User: The target is a bacterial polymerase beta nucleotidyltransferase domain-containing protein: MKGSQAKILEKSRPQTSVLDYSREELVALLREKLAAHPDVVQAFLHGSVAGGRAGAWSDLDLIIVARTAEPFIERARAFFNILEIGIPADILVYTPDEFAAMRALTTGFWKGFRENHIQLV

The starting nanobody is: QVQLQESGGGLVQAGGSLRLSCAASGRTFDIYIMGWFRQAPGKEREFVAAVNLIRGTTYYADSVKGRFTISRDNAKNTVFLQMNSLKPEDTAVYYCAGTLPFERSFTASDFAYWGKGTQVTVSS

The two are predicted to dock like this:
């Protein structure tokens, strides 16, 4: 019984998961990775990890507020050192003006962000 | 504002292929995932395929897996839907849609931006 469950469990979760860490450990790892980026003005962990609803397959959901001239879709690449933690991440990067405008929106995403996030920077 | 513009629809014989395109223009700050929904007469819009524009991860409805391929060209803010082995039941208006990530939900209510649609008709 255990052997069959072990095979199933290996296929049912990632090698590295948010569940392998306490929330405090994840915050510390994220802050360490963000410390390499002096352009960052603010940063937040949000989504299921921040809200205490994370599963084995949950991504790290990050909003980074930074000075940048890059097009929106290209900005996350500068922060791929975060992926060295071994957990997939959705990285959204806004300028300060963009973030101020976006965080006021009433869509489900921004409502969820306002309800549950942890400030990292 | 964000605009999504579909192209590539048309009439095609069963077993044939079409390639749909969707170009995003304007401010795209609220688009991280782009994809396709379709609506046949008398039916609700249903999810077809989506791609995460940053990570490249793709998602497909079971009814199209193995036949349809979604891809992206981020330099042009464009996604494509390659539709192969088309069947009459694929006949629908195809809508391009865009959103921010929202817990891997792919219902129409999770998408903030929509194109006007392009007709795909598959004849037997």
């Amino acid at each position: 019984m255990k052997g069959s469950q072990a095979k199933i469990l290996e296929k049912s979760r990632p090698q590295t998961s948010v569940l392998d860490y306490s929330r405090e450990e994840l915050v510390a790892l994220l802050r360490e990775k963000l410390a390499a980026h002096p352009d960052v003005v603010q940063a937040f962990l949000h989504g299921s990890v921040a809200g205490g609803r994370a599963g084995a397959w949950s991504d790290l959901d990050l909003i980074i507020v930074a000075r940048t001239a890059e097009p929106f879709i290209e900005r996350a690449r500068a922060f791929f050192n975060i992926l060295e933690i071994g957990i997939p991440a959705d990285i959204l990067v806004y300028t300060p003006d963009e973030f101020a405008a976006m965080r006021a929106l009433t869509t489900g995403f921004w409502k969820g962000f306002r309800e549950n996030h942890i400030q990292l920077v | 504002q964000v605009q999504l513009q579909e192209s590539g629809g048309g009439l095609v014989q069963a077993g044939g292929s079409l390639r749909l395109s969707c170009a995003a223009s304007g401010r795209t700050f609220d688009i991280y995932i782009m994809g396709w929904f379709r609506q046949a007469p008398g039916k609700e819009r249903e999810f077809v395929a989506a791609v995460n524009l940053i990570r490249g991860t793709t998602y497909y409805a079971d009814s199209v897996k193995g036949r349809f391929t979604i891809s992206r060209d981020n330099a042009k803010n464009t996604v494509f839907l390659q539709m192969n082995s088309l069947k009459p039941e694929d006949t629908a208006v195809y809508y391009c849609a865009g959103t921010l990530p929202f817990e891997r939900s792919f219902t129409a209510s999770d998408f903030a931006y929509w194109g006007k649609g392009t007709q795909v008709t598959v004849s037997s």

How does it sit?

Advisor: All structures and binding effects here are computed predictions, not laboratory measurements. Numbering is sequential along each chain, rather than following an antibody scheme.

The nanobody's CDR1 sets Phe29 against the target's Phe72, Tyr94, Glu98 and Met102, and Tyr32 along the strand from Asp90 to Leu92. In CDR2, Leu53 and Ile54 meet target Ile73, while Arg55 forms salt bridges with Asp59 and Asp90. CDR3 brings Leu100 to target Leu92, Phe109 and Trp110, and Arg104 to Asp59.

User: What does the mutant with L100F and F102Y do?

Advisor: Predicted binding is weaker, with no reliable pose. Both changes enlarge CDR3 side chains. Binder Phe102 has no steady contact to lose, while a ring replacing Leu100 may crowd its hydrophobic site, but the pair hides which matters.

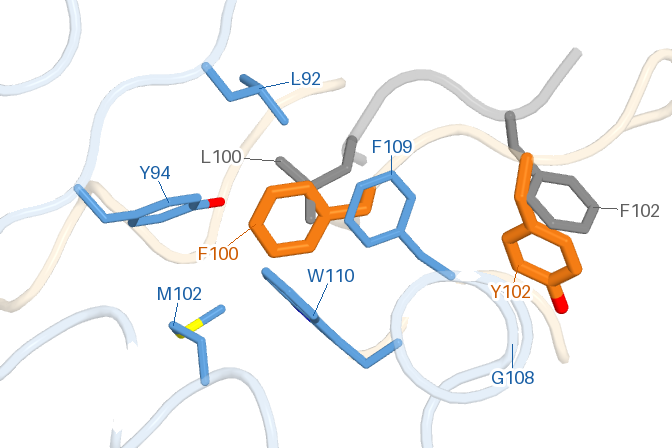
L100F and F102Y near target Leu92, Phe109 and Trp110, with old side chains gray, new ones orange and target residues blue. In every panel, a dashed line is a polar contact in that particular model; the text follows the consensus of the predictions, so the two can differ.

User: What about R55K with E103T?

Advisor: They are expected to reduce affinity, and the placement becomes uncertain. Threonine removes a negative charge near target Asp61, which sounds helpful, but lysine may bridge Asp59 and Asp90 less well than arginine's broad guanidinium group.

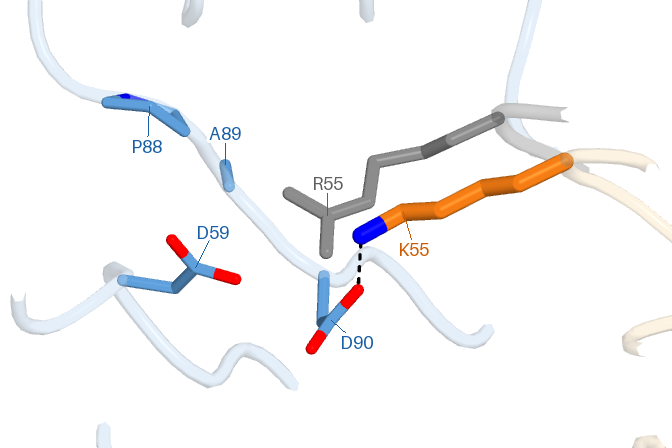
R55K beside target Asp59 and Asp90.

User: And L53F with P101G?

Advisor: This is a predicted loss, without a dependable pose. Leu53 originally touches target Ile73, and Pro101 touches Asp90. Extra bulk in CDR2 or a floppier CDR3 could be responsible.

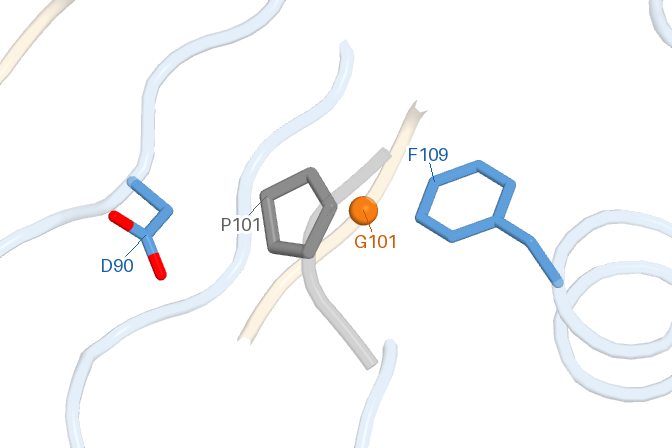
P101G, laid onto the earlier design's pose, near target Asp90 and Phe109.

User: How do I54R and F102K fare?

Advisor: The pair is predicted to be damaging, and no clear binding position emerges. Both replace hydrophobic side chains with charged ones, plausibly a poor match where Ile54 meets the target's helical Ile73.

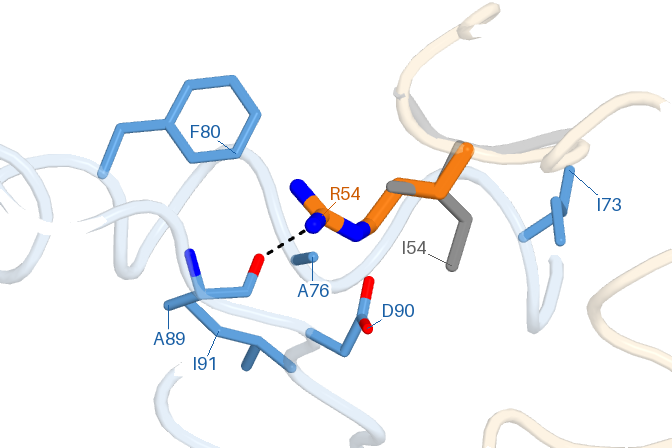
I54R near target Ile73, Ala76 and Ile91.

User: What happens with F102L?

Advisor: It is predicted to be tolerated, faring about the same, though its pose is uncertain. Leucine keeps this CDR3 position hydrophobic, and the ring has no steady contact to give up. The starting design remains the best design so far.

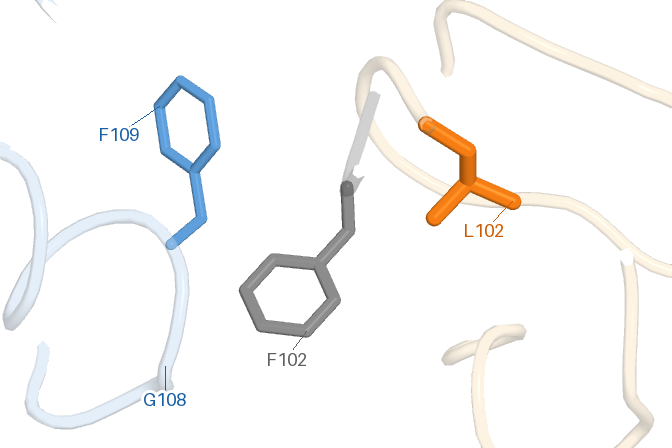
F102L beside target Gly108 and Phe109.

User: And D30S with I54P?

Advisor: Predicted binding weakens, and the pose is unresolved. Asp30 in CDR1 only grazes target Met102, Leu105 and Trp110. Proline might distort CDR2 where it meets Ile73, though either change could contribute.

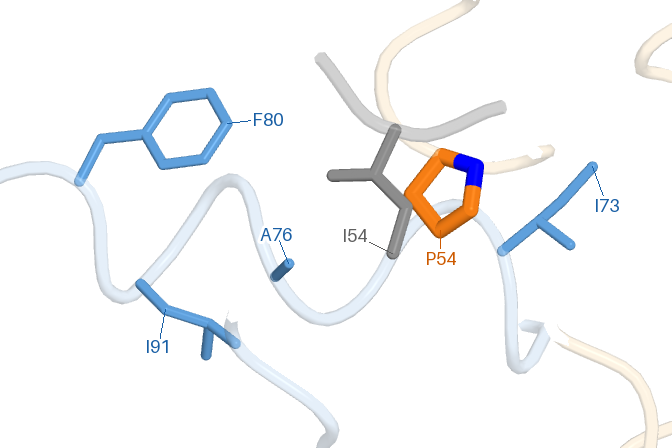
I54P near target Ile73 and Ala76.

User: What about R55P with F102W?

Advisor: The result is a predicted loss, with no trustworthy placement. Proline cannot supply Arg55's salt bridges to the target's aspartates, a likely cost, although the bulky tryptophan's share is unknown.

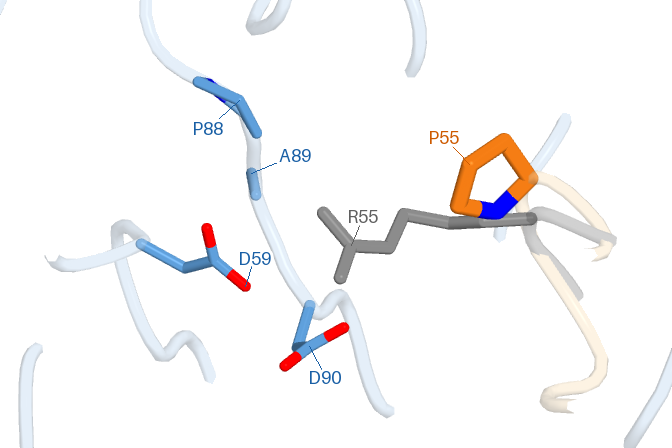
R55P, laid onto the earlier design's pose, beside target Asp59 and Asp90.

User: How does F29R with L53F fare?

Advisor: This mutant is expected to reduce affinity, and its pose is doubtful. Arginine brings charge into Phe29's largely hydrophobic site between target Phe72 and Met102. That may be unfavorable, but L53F could also be responsible.

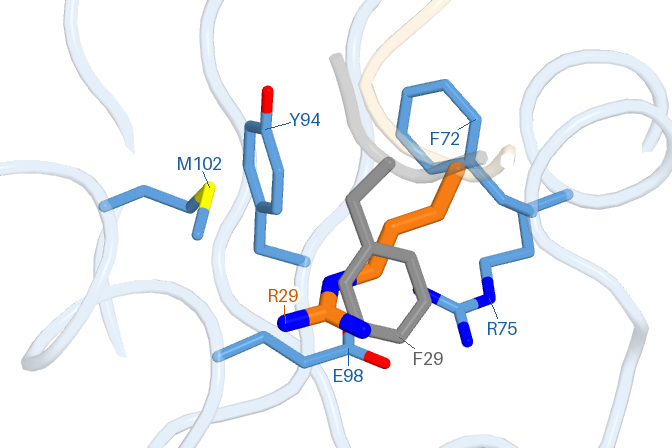
F29R, laid onto the earlier design's pose, near target Phe72, Tyr94, Glu98 and Met102.

User: And L53W with R55F?

Advisor: Predicted binding is weaker, with no settled arrangement. CDR2 gains bulk at the residue facing target Ile73 and loses the charge that pairs with Asp59 and Asp90. Aromatic rings seem unsuited to at least one of these sites.

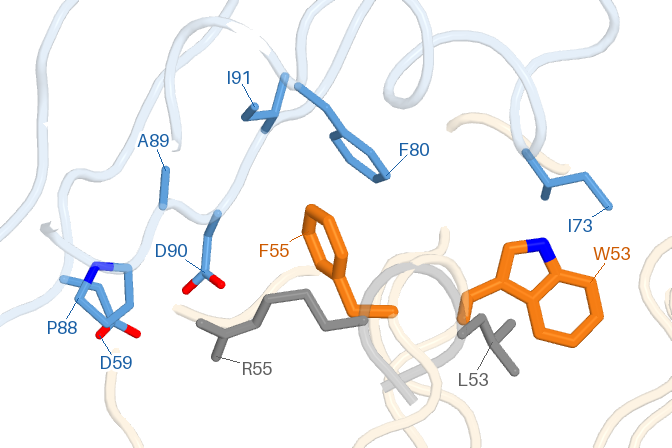
L53W and R55F near target Asp59, Ile73 and Asp90.

User: What does N52Q do?

Advisor: It is predicted to be damaging, leaving the placement unclear. Asn52 in CDR2 merely brushes target Asp90, so the contacts don't explain why a slightly longer amide matters.

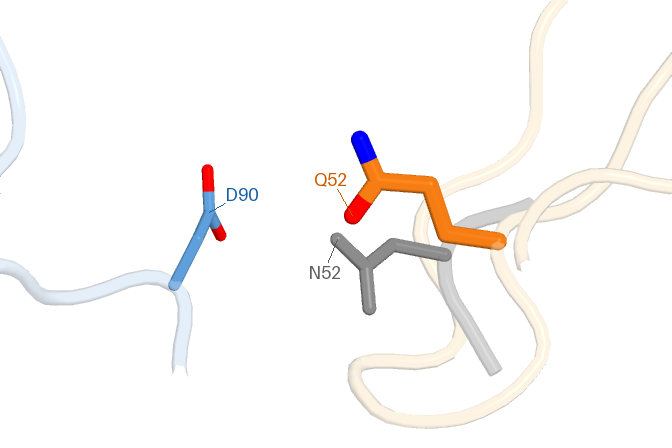
N52Q beside target Asp90.

User: And F102G?

Advisor: This brings a predicted loss and no reliable pose. Phe102 has no steady contact, but since leucine is tolerated, hydrophobic bulk here may help CDR3 hold its shape.

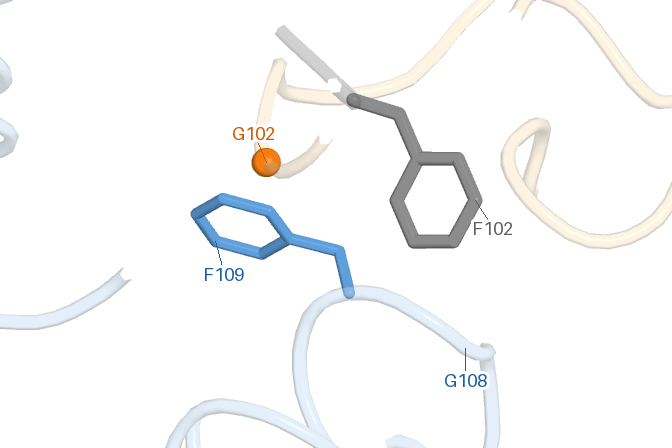
F102G beside target Gly108 and Phe109.

User: What about Y32F?

Advisor: It is expected to reduce affinity, and the pose turns uncertain. Tyr32 hydrogen-bonds to target Asp90 and the backbone of Ile91. Phenylalanine lacks the hydroxyl, so it may leave a bulky ring against that strand with little to compensate.

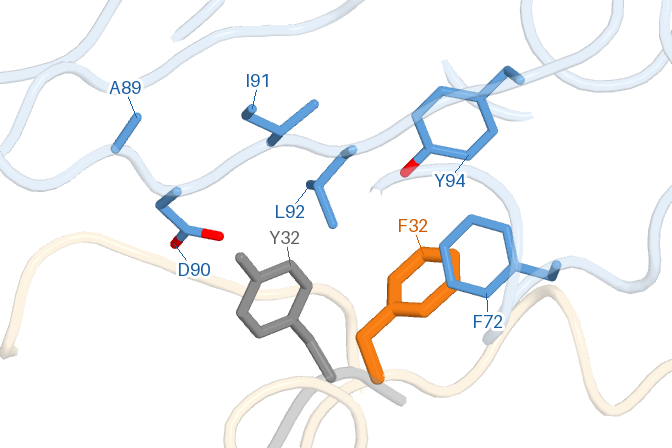
Y32F near target Asp90, Ile91 and Leu92.

User: How does F29L fare?

Advisor: It is expected to enhance affinity, and this mutant becomes the best design so far. Leu29 keeps the contacts with target Phe72, Glu98 and Met102 and the backbone hydrogen bond to Tyr94, but no longer presses against Tyr94. A smaller hydrophobic side chain may simply fit more comfortably.

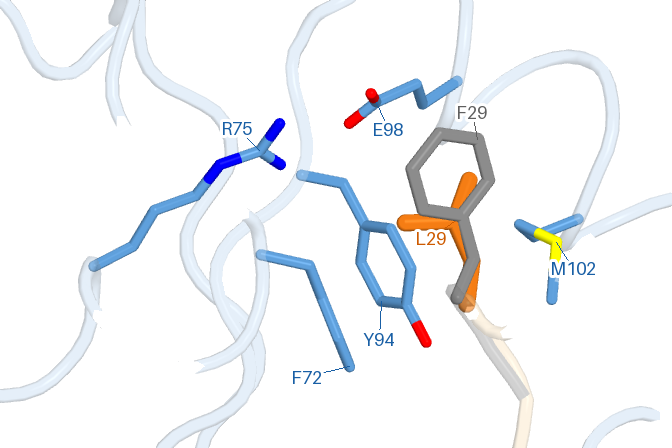
F29L among target Phe72, Tyr94, Glu98 and Met102.

User: With Leu29 kept, what does P101I do?

Advisor: Predicted binding is weaker, without a dependable pose. Pro101 now lies against target Asp90 and Leu92. Isoleucine is also hydrophobic, so proline's compact shape or its restraint on CDR3 may be what counts.

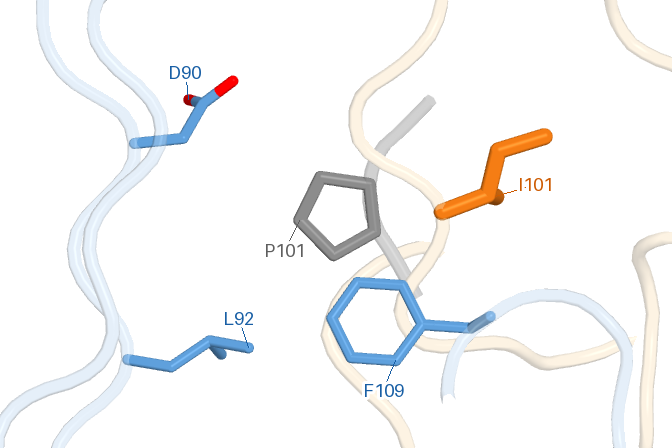
P101I near target Asp90, Leu92 and Phe109.

User: And Y32V with S105R?

Advisor: They give a large predicted gain, and both join Leu29 in the best design so far. Val32 gives up tyrosine's contacts with the target's Asp90 to Leu92 strand, including the Ile91 hydrogen bond, and touches Phe72 instead. Binder position 105, in CDR3, has no steady contact before or after.

Elsewhere, binder Arg27 now meets target Met102, Asp30 hydrogen-bonds to Trp110, and Ala112 reaches Thr107. Removing the ring, which Y32F retains, may let the loops settle differently, but neither change can be credited alone.

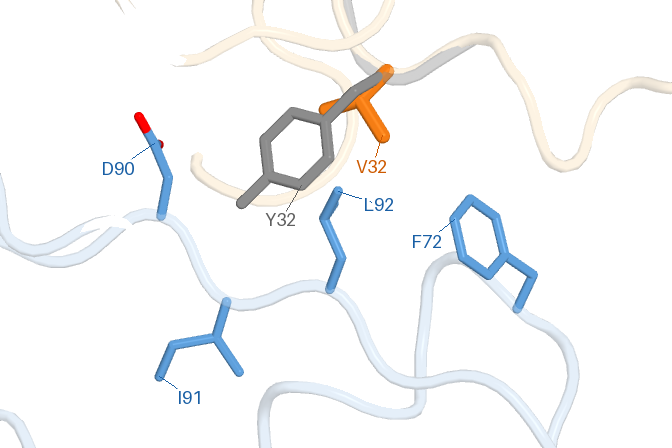
Y32V near target Phe72, Asp90, Ile91 and Leu92.

User: On that design, what does L100F do?

Advisor: Predicted binding is far weaker. Phe100 keeps leucine's contacts with target Leu92, Phe109 and Trp110 and adds Met102. However, binder Arg27 loses Met102 and Leu105, and Asp30 loses its hydrogen bond to Trp110. The larger ring appears to gain a contact at CDR1's expense.

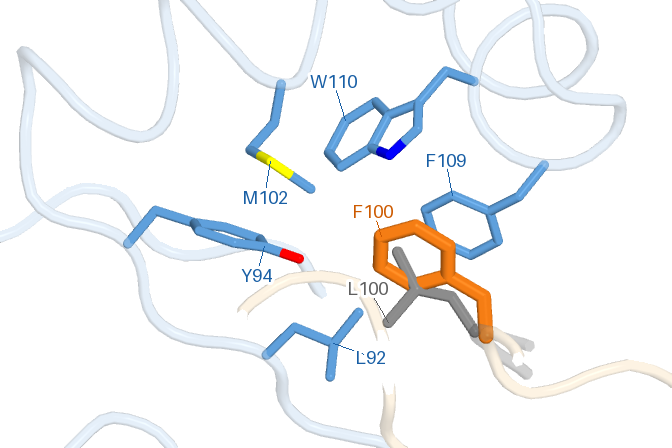
L100F among target Leu92, Met102, Phe109 and Trp110.

User: What about L29Y?

Advisor: It is a predicted loss. Tyr29 retains leucine's contacts and rests against target Tyr94, as Phe29 does in the starting design. Both aromatics fare worse than leucine, suggesting that a ring is a less comfortable fit despite touching more.

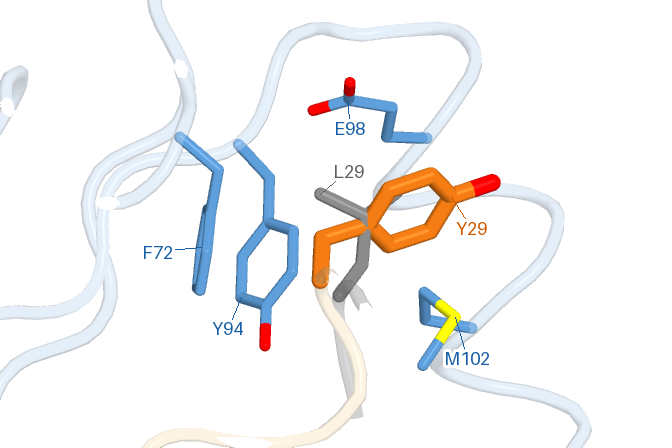
L29Y among target Phe72, Tyr94, Glu98 and Met102.

User: And L100D with F102T?

Advisor: The pair is predicted to be severely damaging, with no credible pose. In the best design so far, Leu100 sits against target Leu92, Phe109 and Trp110, and binder Phe102 also touches Phe109. A charge and a small polar group probably serve that greasy patch badly, though their effects can't be separated.

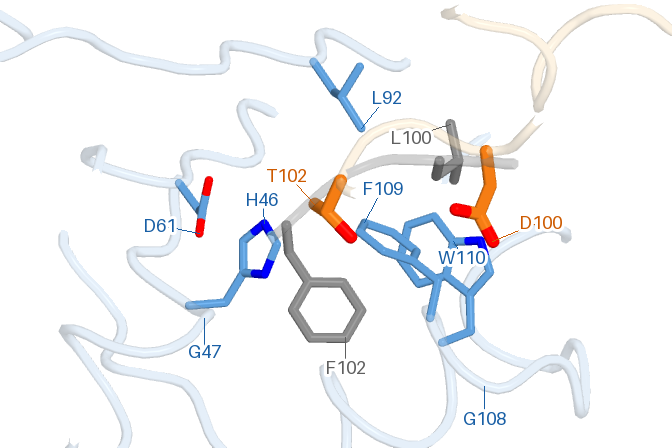
L100D and F102T near target Leu92, Phe109 and Trp110.

User: Which design is best overall?

Advisor: The one carrying F29L, Y32V and S105R, with a confidently modelled interface and far stronger predicted binding than the start: QVQLQESGGGLVQAGGSLRLSCAASGRTLDIVIMGWFRQAPGKEREFVAAVNLIRGTTYYADSVKGRFTISRDNAKNTVFLQMNSLKPEDTAVYYCAGTLPFERRFTASDFAYWGKGTQVTVSS

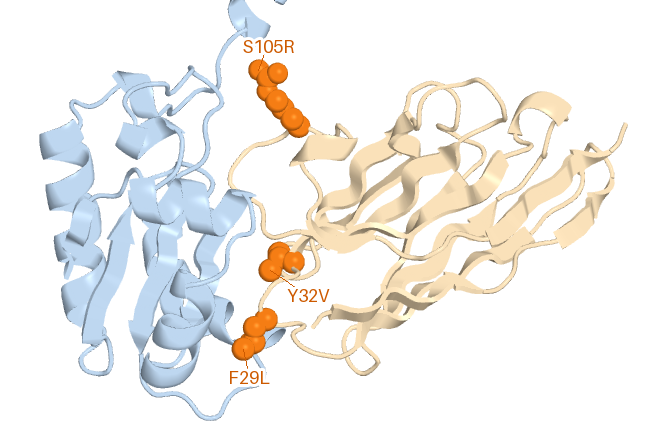
The final complex, with the target pale blue, the binder pale orange and the side chains changed from the start as orange spheres.

User: What does this target want from a binder?

Advisor: The predictions favor moderately sized hydrophobic side chains at two sites: binder Leu29 against target Phe72 and Met102, and Leu100 against Leu92, Phe109 and Trp110. They also favor a small Val32 beside Phe72, at least when paired with Arg105. Binder Arg27 and Asp30 extend the interface to target Met102, Leu105 and Trp110.

The rest of the favored design keeps Leu53 and Ile54 on target Ile73, a hydrophobic residue at binder position 102 near Phe109, and Arg55 and Arg104 facing the acidic patch of Asp59 and Asp90. Support for the Leu53, Ile54 and Arg55 roles comes only from paired changes, and Arg104 is never varied.

The predictions argue against rings at binder positions 29 and 100, lengthening Asn52, replacing Pro101, and probably placing charges in the hydrophobic sites. An extra contact is a poor bargain when it disturbs neighboring ones.